Side chains at the interface of a minibinder and a DUF1257 protein

How does a small protein hold a surface that is partly greasy, partly charged and partly bare backbone? The site on this bacterial DUF1257 domain-containing protein sets a helix bearing alanine, methionine and polar side chains beside a strand rich in lysine and arginine. A partner has to cover nonpolar atoms while compensating every polar group it takes away from water.

The target sequence: MAAIAATGSTNFEDGVQEVMSKYMSFESQSFANGELLLEALSELGFATVVQGKDLPLDGWDKRAGRTADIIIRRRDVKAHNLLADVGFQRTSSGYIAVIDDMDLDHRLGRDFVVRLQNQYHEAAARKMAKKLGGTLVKERIGKTVKIRVRF

The starting minibinder, 91 residues long: MKKKIVFIVYNEKGELLAIENNFEKLVSLLPEDRKKRLEEIKEFNEENPGDFDSPIVIVIAPVNGRLEVIFYFNEDGDLEEIIKVAKEEAQ

The two are predicted to dock like this:
């Protein structure tokens, strides 16, 4: 019984043995501007991406036939040990993240899309600052991010 | 349609001038030099739909004689918390 409890504390192997991971789509959190998305990805350490139209995603469940237009190939970010490519599908409302659920839970973090949204909004503020001749200063105050654009 | 962007505008004396989510009303309340800056922000947002599609507070305030624009947002999208922080930071 003690060995089972110790095995429970190391359930990573059991999670890997479940080959039923699948892509999730984050339709409520779209990214309308691909240039800002690319900048946000780069700020999170994902600077090497593939861009195209309806490119195949290399995922654990190859039967799903998922595609995307901006892709982080898992082979380009080997240190993250991803099970699948990370995709961003272009839709009429913007790019939608397509991410393997086990990669999200165990590799990227459950808050990955939220962190990406925060970087996207910072990139948007920086773009406005540049267009309008301002400079950007960023602070964090608890859960709130303050981005000052001095004009 | 959800209201996701709130403007908080202060005058040169640091007094709260407006808290507004209606851009045309906001512009009508302000002196001409503030109007021009606000119109530039409006044009930027119209050219870039969806760049700011989470709950965000935009503070427009003079700092050291210059007009500054300050963006506040958080991971929870808690608009009341964002407004509270923005007001505290403006004072």

Every structure and outcome here comes from computation, with nothing measured at the bench. Each step edits the incumbent, the best binder so far, and residues are the binder's unless assigned to the target.

1. Might the variant with F52Y and F71S be expected to bind the target more poorly? Yes, far poorer binding is expected. F52, in a loop, covers target A124, A125 and M128, while F71, on strand 4, meets target A125, M128 and V149. One ring gains a hydroxyl and the other is removed, but the variant cannot be placed reliably, and neither edit can be blamed alone.

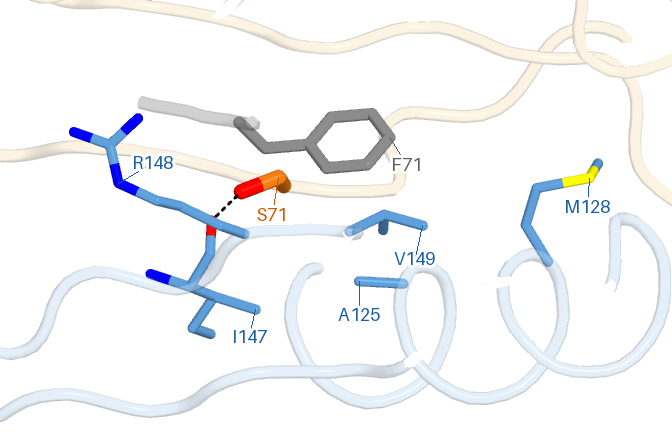
F71S, with the old side chain in gray, the new in orange, and target A125, M128, I147 and V149 in blue. Here and below, any dashes link polar atoms that lie close in one sampled model; a bond that most other predictions lack is treated as absent in the text.

2. Is E81L expected to increase the binder's affinity for the target? No; a decrease is expected. E81, on helix 3, only grazes target T144. Leucine replaces its charge with hydrocarbon, and the binder's placement becomes uncertain. So faint a contact does not explain the loss.

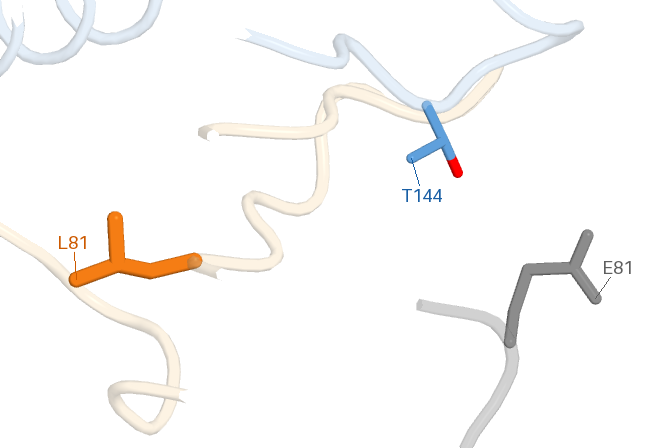
E81L near target T144, overlaid on the earlier pose.

3. Is predicted binding gained or reduced with F52S? Gained, by a large margin. The ring leaves target A124, A125 and M128, and serine hydrogen-bonds to target Q117 instead. The binder shifts: on helix 2, I41 and F44 release target M128, while E40 reaches target M128 and K131, and R37 meets target L132. Perhaps a small polar residue lets the loop settle more comfortably. This variant becomes the incumbent.

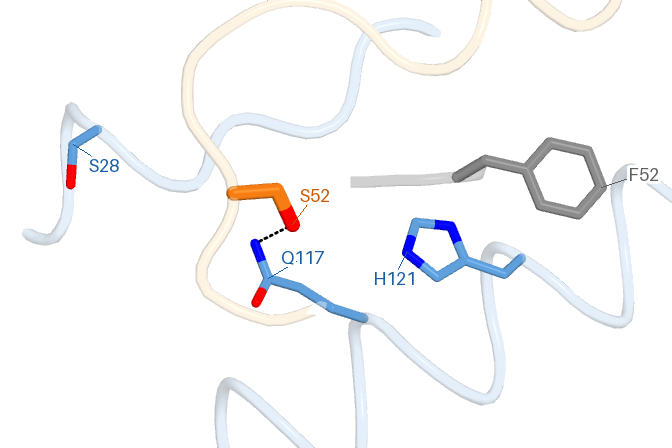
F52S with target S28, Q117 and H121, the old binder overlaid on the new pose.

4. Might V27E with I70D be expected to weaken binding? No; predicted binding is similar. Position 27, on helix 1, has no lasting target contact either way. On strand 4, I70 lies against target K146 and R148, whereas aspartate gives up the lysine and forms a salt bridge with the arginine. New bridges also join E40 to target K131 and E68 to target R148, yet bring no net benefit. Neither edit is kept.

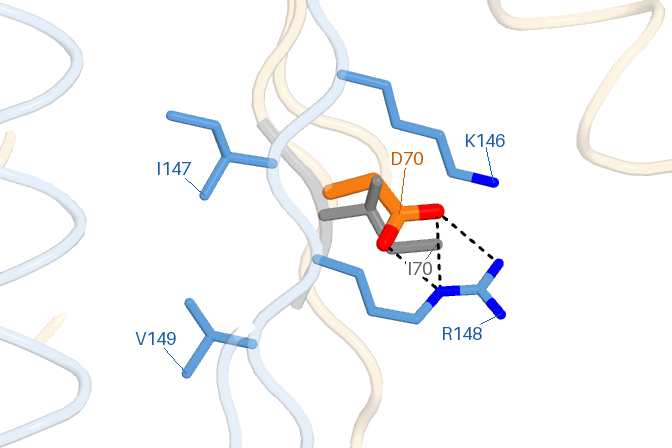
I70D beside target K146 and R148.

5. Are E40D and R66I together expected to raise affinity? No; it is expected to fall. E40 spans target M128, K131 and L132, but the shorter aspartate retains only the leucine. On strand 4, R66 rests on target F151, while isoleucine meets target R150 instead. Both edits shorten a side chain's reach, and either could account for the decline.

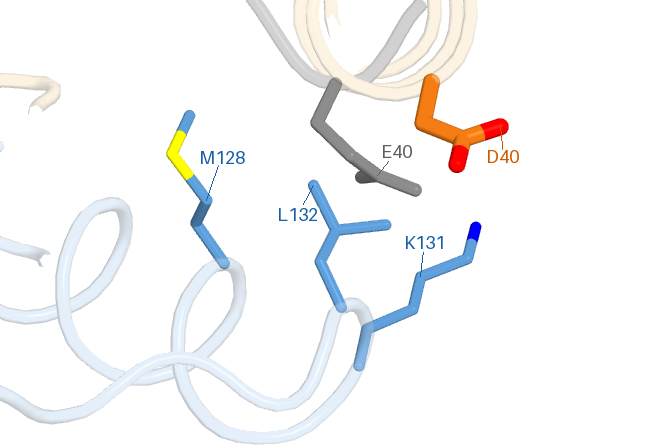
E40D with target M128, K131 and L132.

6. Is modelled binding gained or reduced with F71W and V85G? Greatly reduced. F71 fits against target A125, M128 and I147, and V85, on helix 3, against target I141 and T144. No dependable arrangement emerges for the variant. Tryptophan may crowd its neighbors, or glycine may cost packing and loosen the helix; this step cannot tell us which.

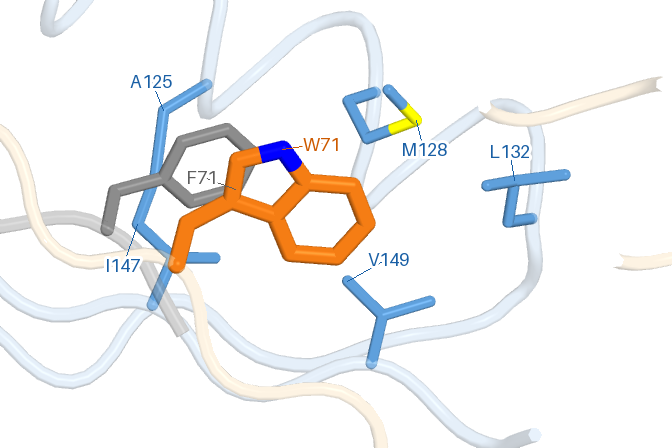
F71W among target A125, M128, L132, I147 and V149.

7. Might the E81Y variant be expected to bind more poorly? Yes, much poorer binding is predicted. E81 still only brushes target T144, and the tyrosine variant has no trustworthy placement. Since leucine also fared badly, the glutamate may matter to the binder's own helix or polar surface.

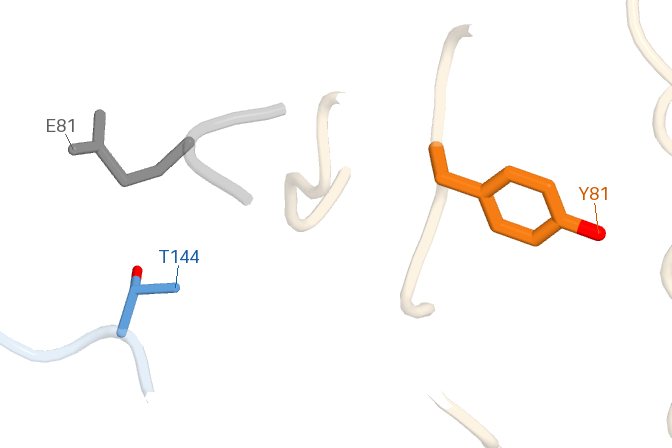
E81Y near target T144, overlaid on the earlier pose.

8. Is D53Y expected to increase affinity? No; a large decrease is expected. In the loop, D53 hydrogen-bonds to target Q29, whereas tyrosine leans on target Q117. Helix 2 changes partners too, with E40 leaving target M128 and K131. The bulky ring plausibly draws the loop away from a favorable polar contact.

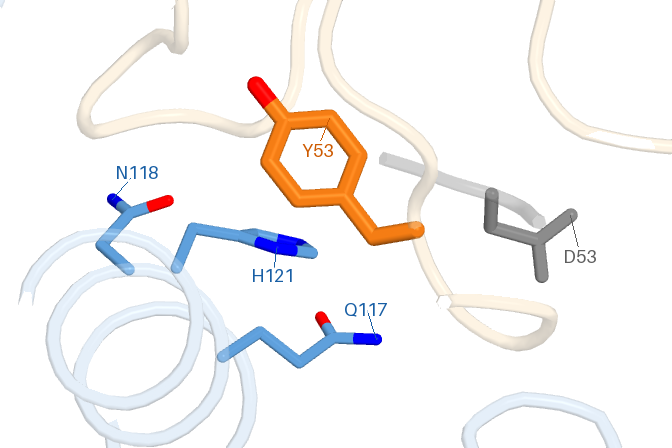
D53Y with target Q117, N118 and H121, the old binder overlaid on the new pose.

9. Is computed binding gained or reduced with P49L and I70D? Gained. P49, at the end of helix 2, sits against target A32; leucine only skims that residue and target Y120, H121 and A124. D70 again trades contact with target K146 for a salt bridge to target R148, and F44 regains target K127 and M128. Step 4 hints that P49L matters, though neither edit is tested alone. Both enter the incumbent.

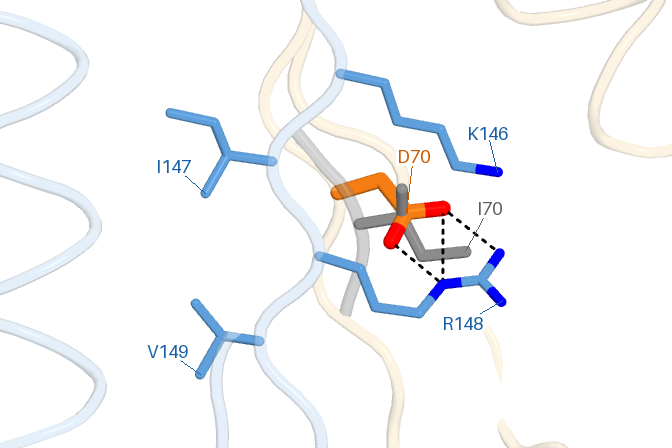
I70D alongside target K146, I147, R148 and V149.

10. Might E68P be expected to weaken binding? Yes, a severe loss is expected. E68, on strand 4, forms salt bridges with target R148 and R150. Proline has neither the charge nor a backbone NH, and it suits strands poorly. Either the lost attraction or a distorted strand could be responsible, as the variant finds no convincing fit.

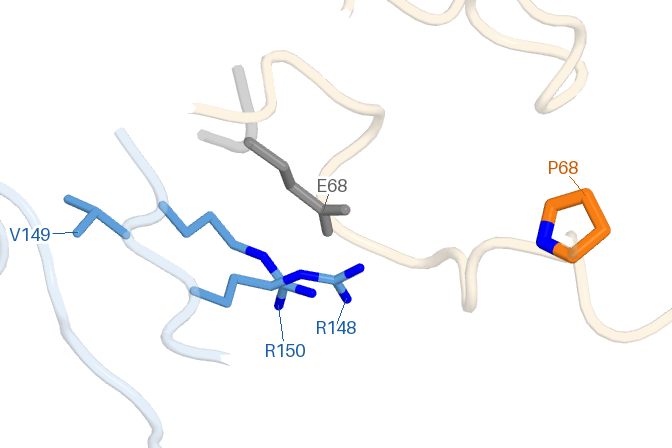
E68P with target R148, V149 and R150, overlaid on the earlier pose.

11. Is N74S expected to improve affinity? No; a drop is expected. N74, at the end of strand 4, touches target K143 and T144. Serine keeps the threonine contact and the backbone hydrogen bond to target N118, but falls short of the lysine. Farther away, R66 loses its hydrogen bond to the backbone of target F151, and V69 leaves target M128, so the cost may be spread along the strand.

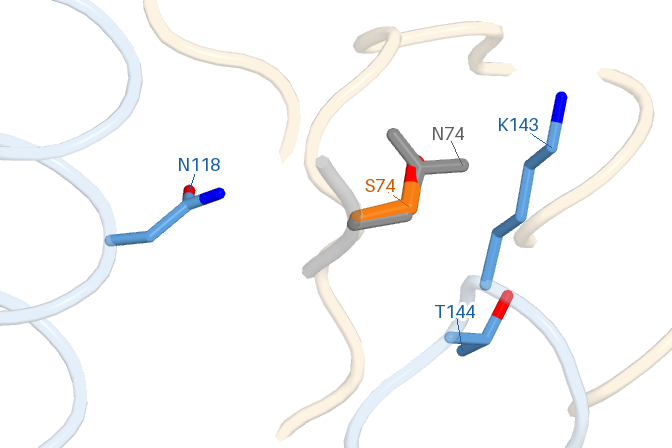
N74S with target N118, K143 and T144.

12. Is predicted binding gained or reduced with S54R? Sharply reduced. From the loop, S54 hydrogen-bonds to target Q117 and H121. Arginine lies against target V114 and Q117 without those bonds, and the backbone of N74 loses target N118. A short hydroxyl seems to suit this spot better than a long, charged chain.

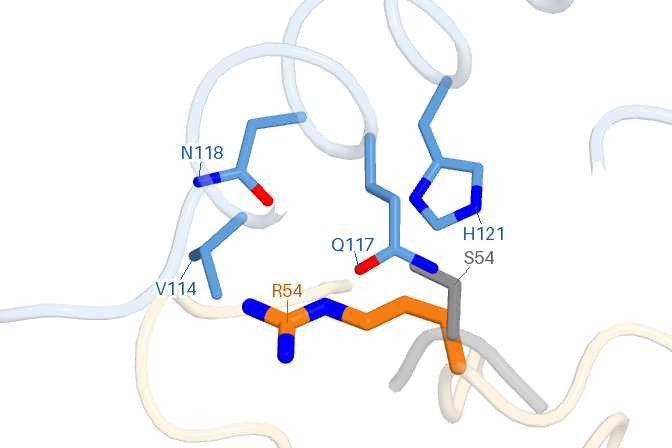
S54R among target V114, Q117, N118 and H121.

13. Might the E47Y variant be expected to bind less well? Yes, weaker binding is expected. E47, on helix 2, forms a salt bridge with target K131. Tyrosine makes only glancing contact with target A32 and N33, which is probably too little to repay the lost charge pair.

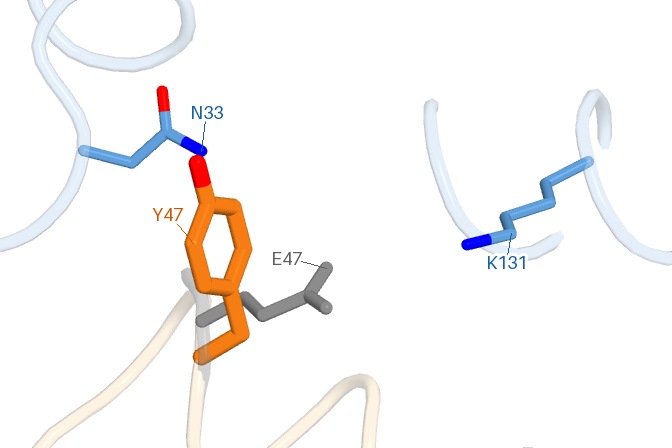
E47Y with target N33 and K131.

14. Are D53S and F71A expected to increase affinity? No; a steep decrease is expected. D53 now rests against target S28, whereas serine scarcely reaches target S30. Alanine at 71 preserves the backbone hydrogen bond with target I147 but gives up target A125 and M128. It is tempting to blame the missing ring, but the loop changes at the same time.

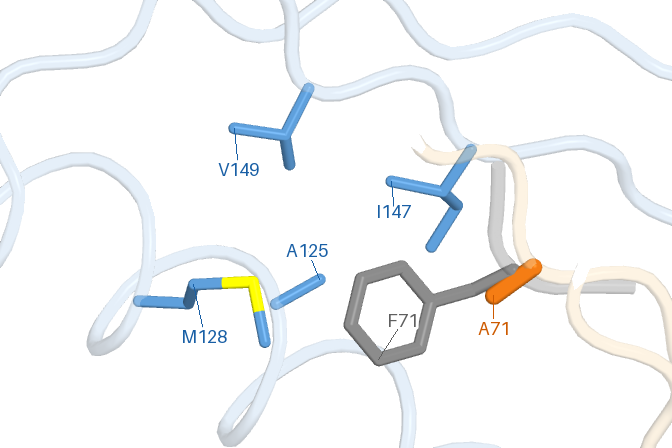
F71A with target A125, M128, I147 and V149.

15. Is modelled binding gained or reduced with I56L? Gained. On strand 3, both isomers press against target H121. Nearby, the backbone of D53 gains a hydrogen bond to target Q117, while S54 packs less against that glutamine. Moving the side chain's branch outward may let the neighboring loop sit better. I56L is carried forward.

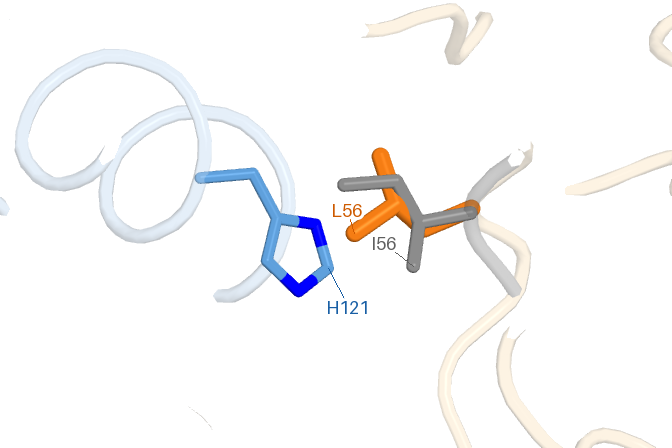
I56L beside target H121.

16. Might K3D be expected to make binding poorer? No; it is predicted to be similar. Neither lysine nor aspartate holds a persistent target contact from this loop near the binder's amino terminus, which may be why reversing the charge matters so little. The incumbent stays.

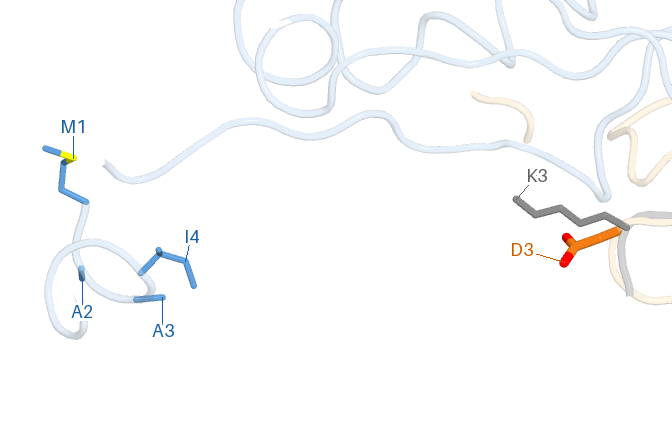
K3D with target M1, A2, A3 and I4.

17. Is F71S alone expected to increase affinity? No; essentially no change is expected. Serine loses the ring's contacts with target A125 and M128 but keeps the backbone bond with target I147, and S54 gains a hydrogen bond to target H121. The ring thus appears dispensable here. The losses in steps 1, 6 and 14 may reflect the accompanying edits, the earlier backgrounds or the particular replacement. The incumbent keeps F71.

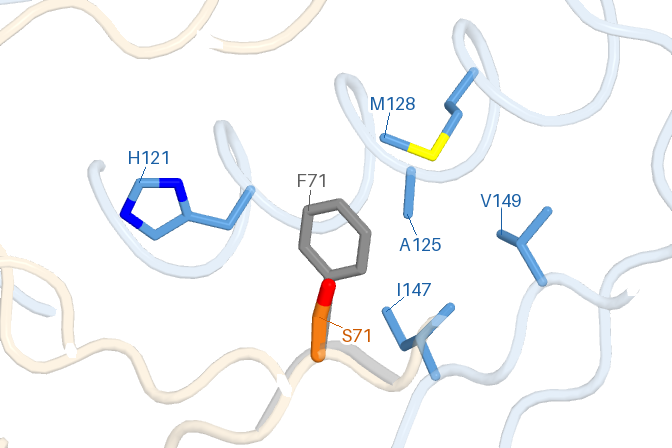
F71S with target H121, A125, M128 and I147.

18. Is computed binding gained or reduced with N74S on this incumbent? Neither; it is about unchanged. Both residues touch target T144 and bond through their backbone to target N118. Unlike in step 11, asparagine has no contact with target K143 to lose, which may explain the milder result. The edit is not kept.

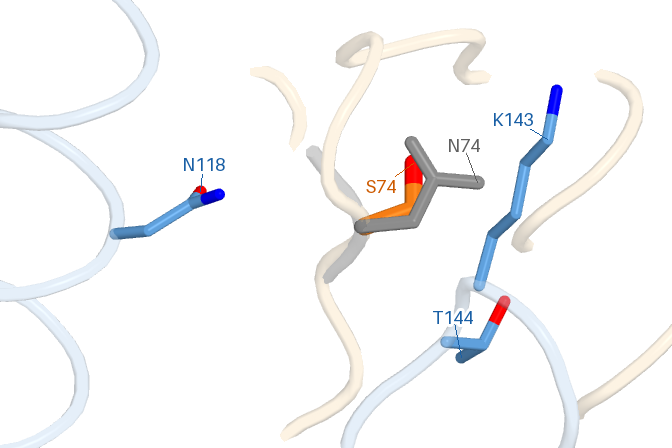
N74S beside target N118, K143 and T144.

The best design overall carries P49L, F52S, I56L and I70D. It ranks far above the start in predicted binding, and its interface is modelled with confidence.

Its sequence: MKKKIVFIVYNEKGELLAIENNFEKLVSLLPEDRKKRLEEIKEFNEENLGDSDSPLVIVIAPVNGRLEVDFYFNEDGDLEEIIKVAKEEAQ

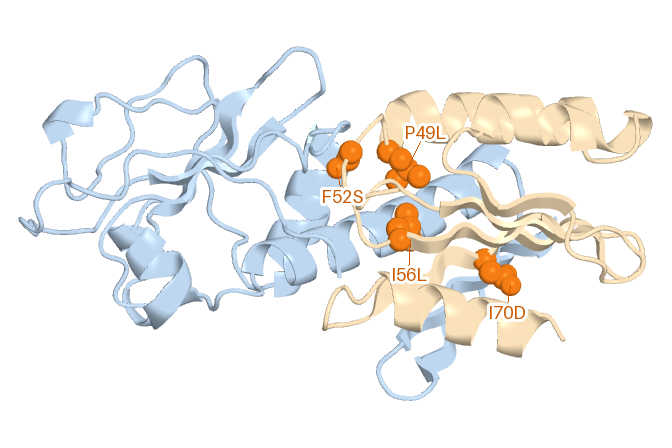
The whole final complex, with the target pale blue, the binder pale orange and side chains that differ from the start as orange spheres.

What, then, does this target want? The predictions favor a binder strand paired backbone to backbone with its own: L67, V69, F71 and F73 against target F151, V149, I147 and V145. Acidic side chains answer the surrounding positive charges, with E68 and D70 facing target R148, E68 also reaching target R150, and E47 meeting target K131. Nonpolar groups cover the target helix, with F44 and V69 on target M128, and F73 and L56 on target H121. Leucine is preferred to isoleucine at 56.

In the loop, the predictions favor small polar residues, S52, D53 and S54, which hydrogen-bond around target S28, S30 and Q117. They disfavor bulky side chains there, proline at 68, tyrosine at 47, and leucine or tyrosine in place of E81. Serine is tolerated at 71 or 74 in the final design, but that tolerance should not be assumed in another background.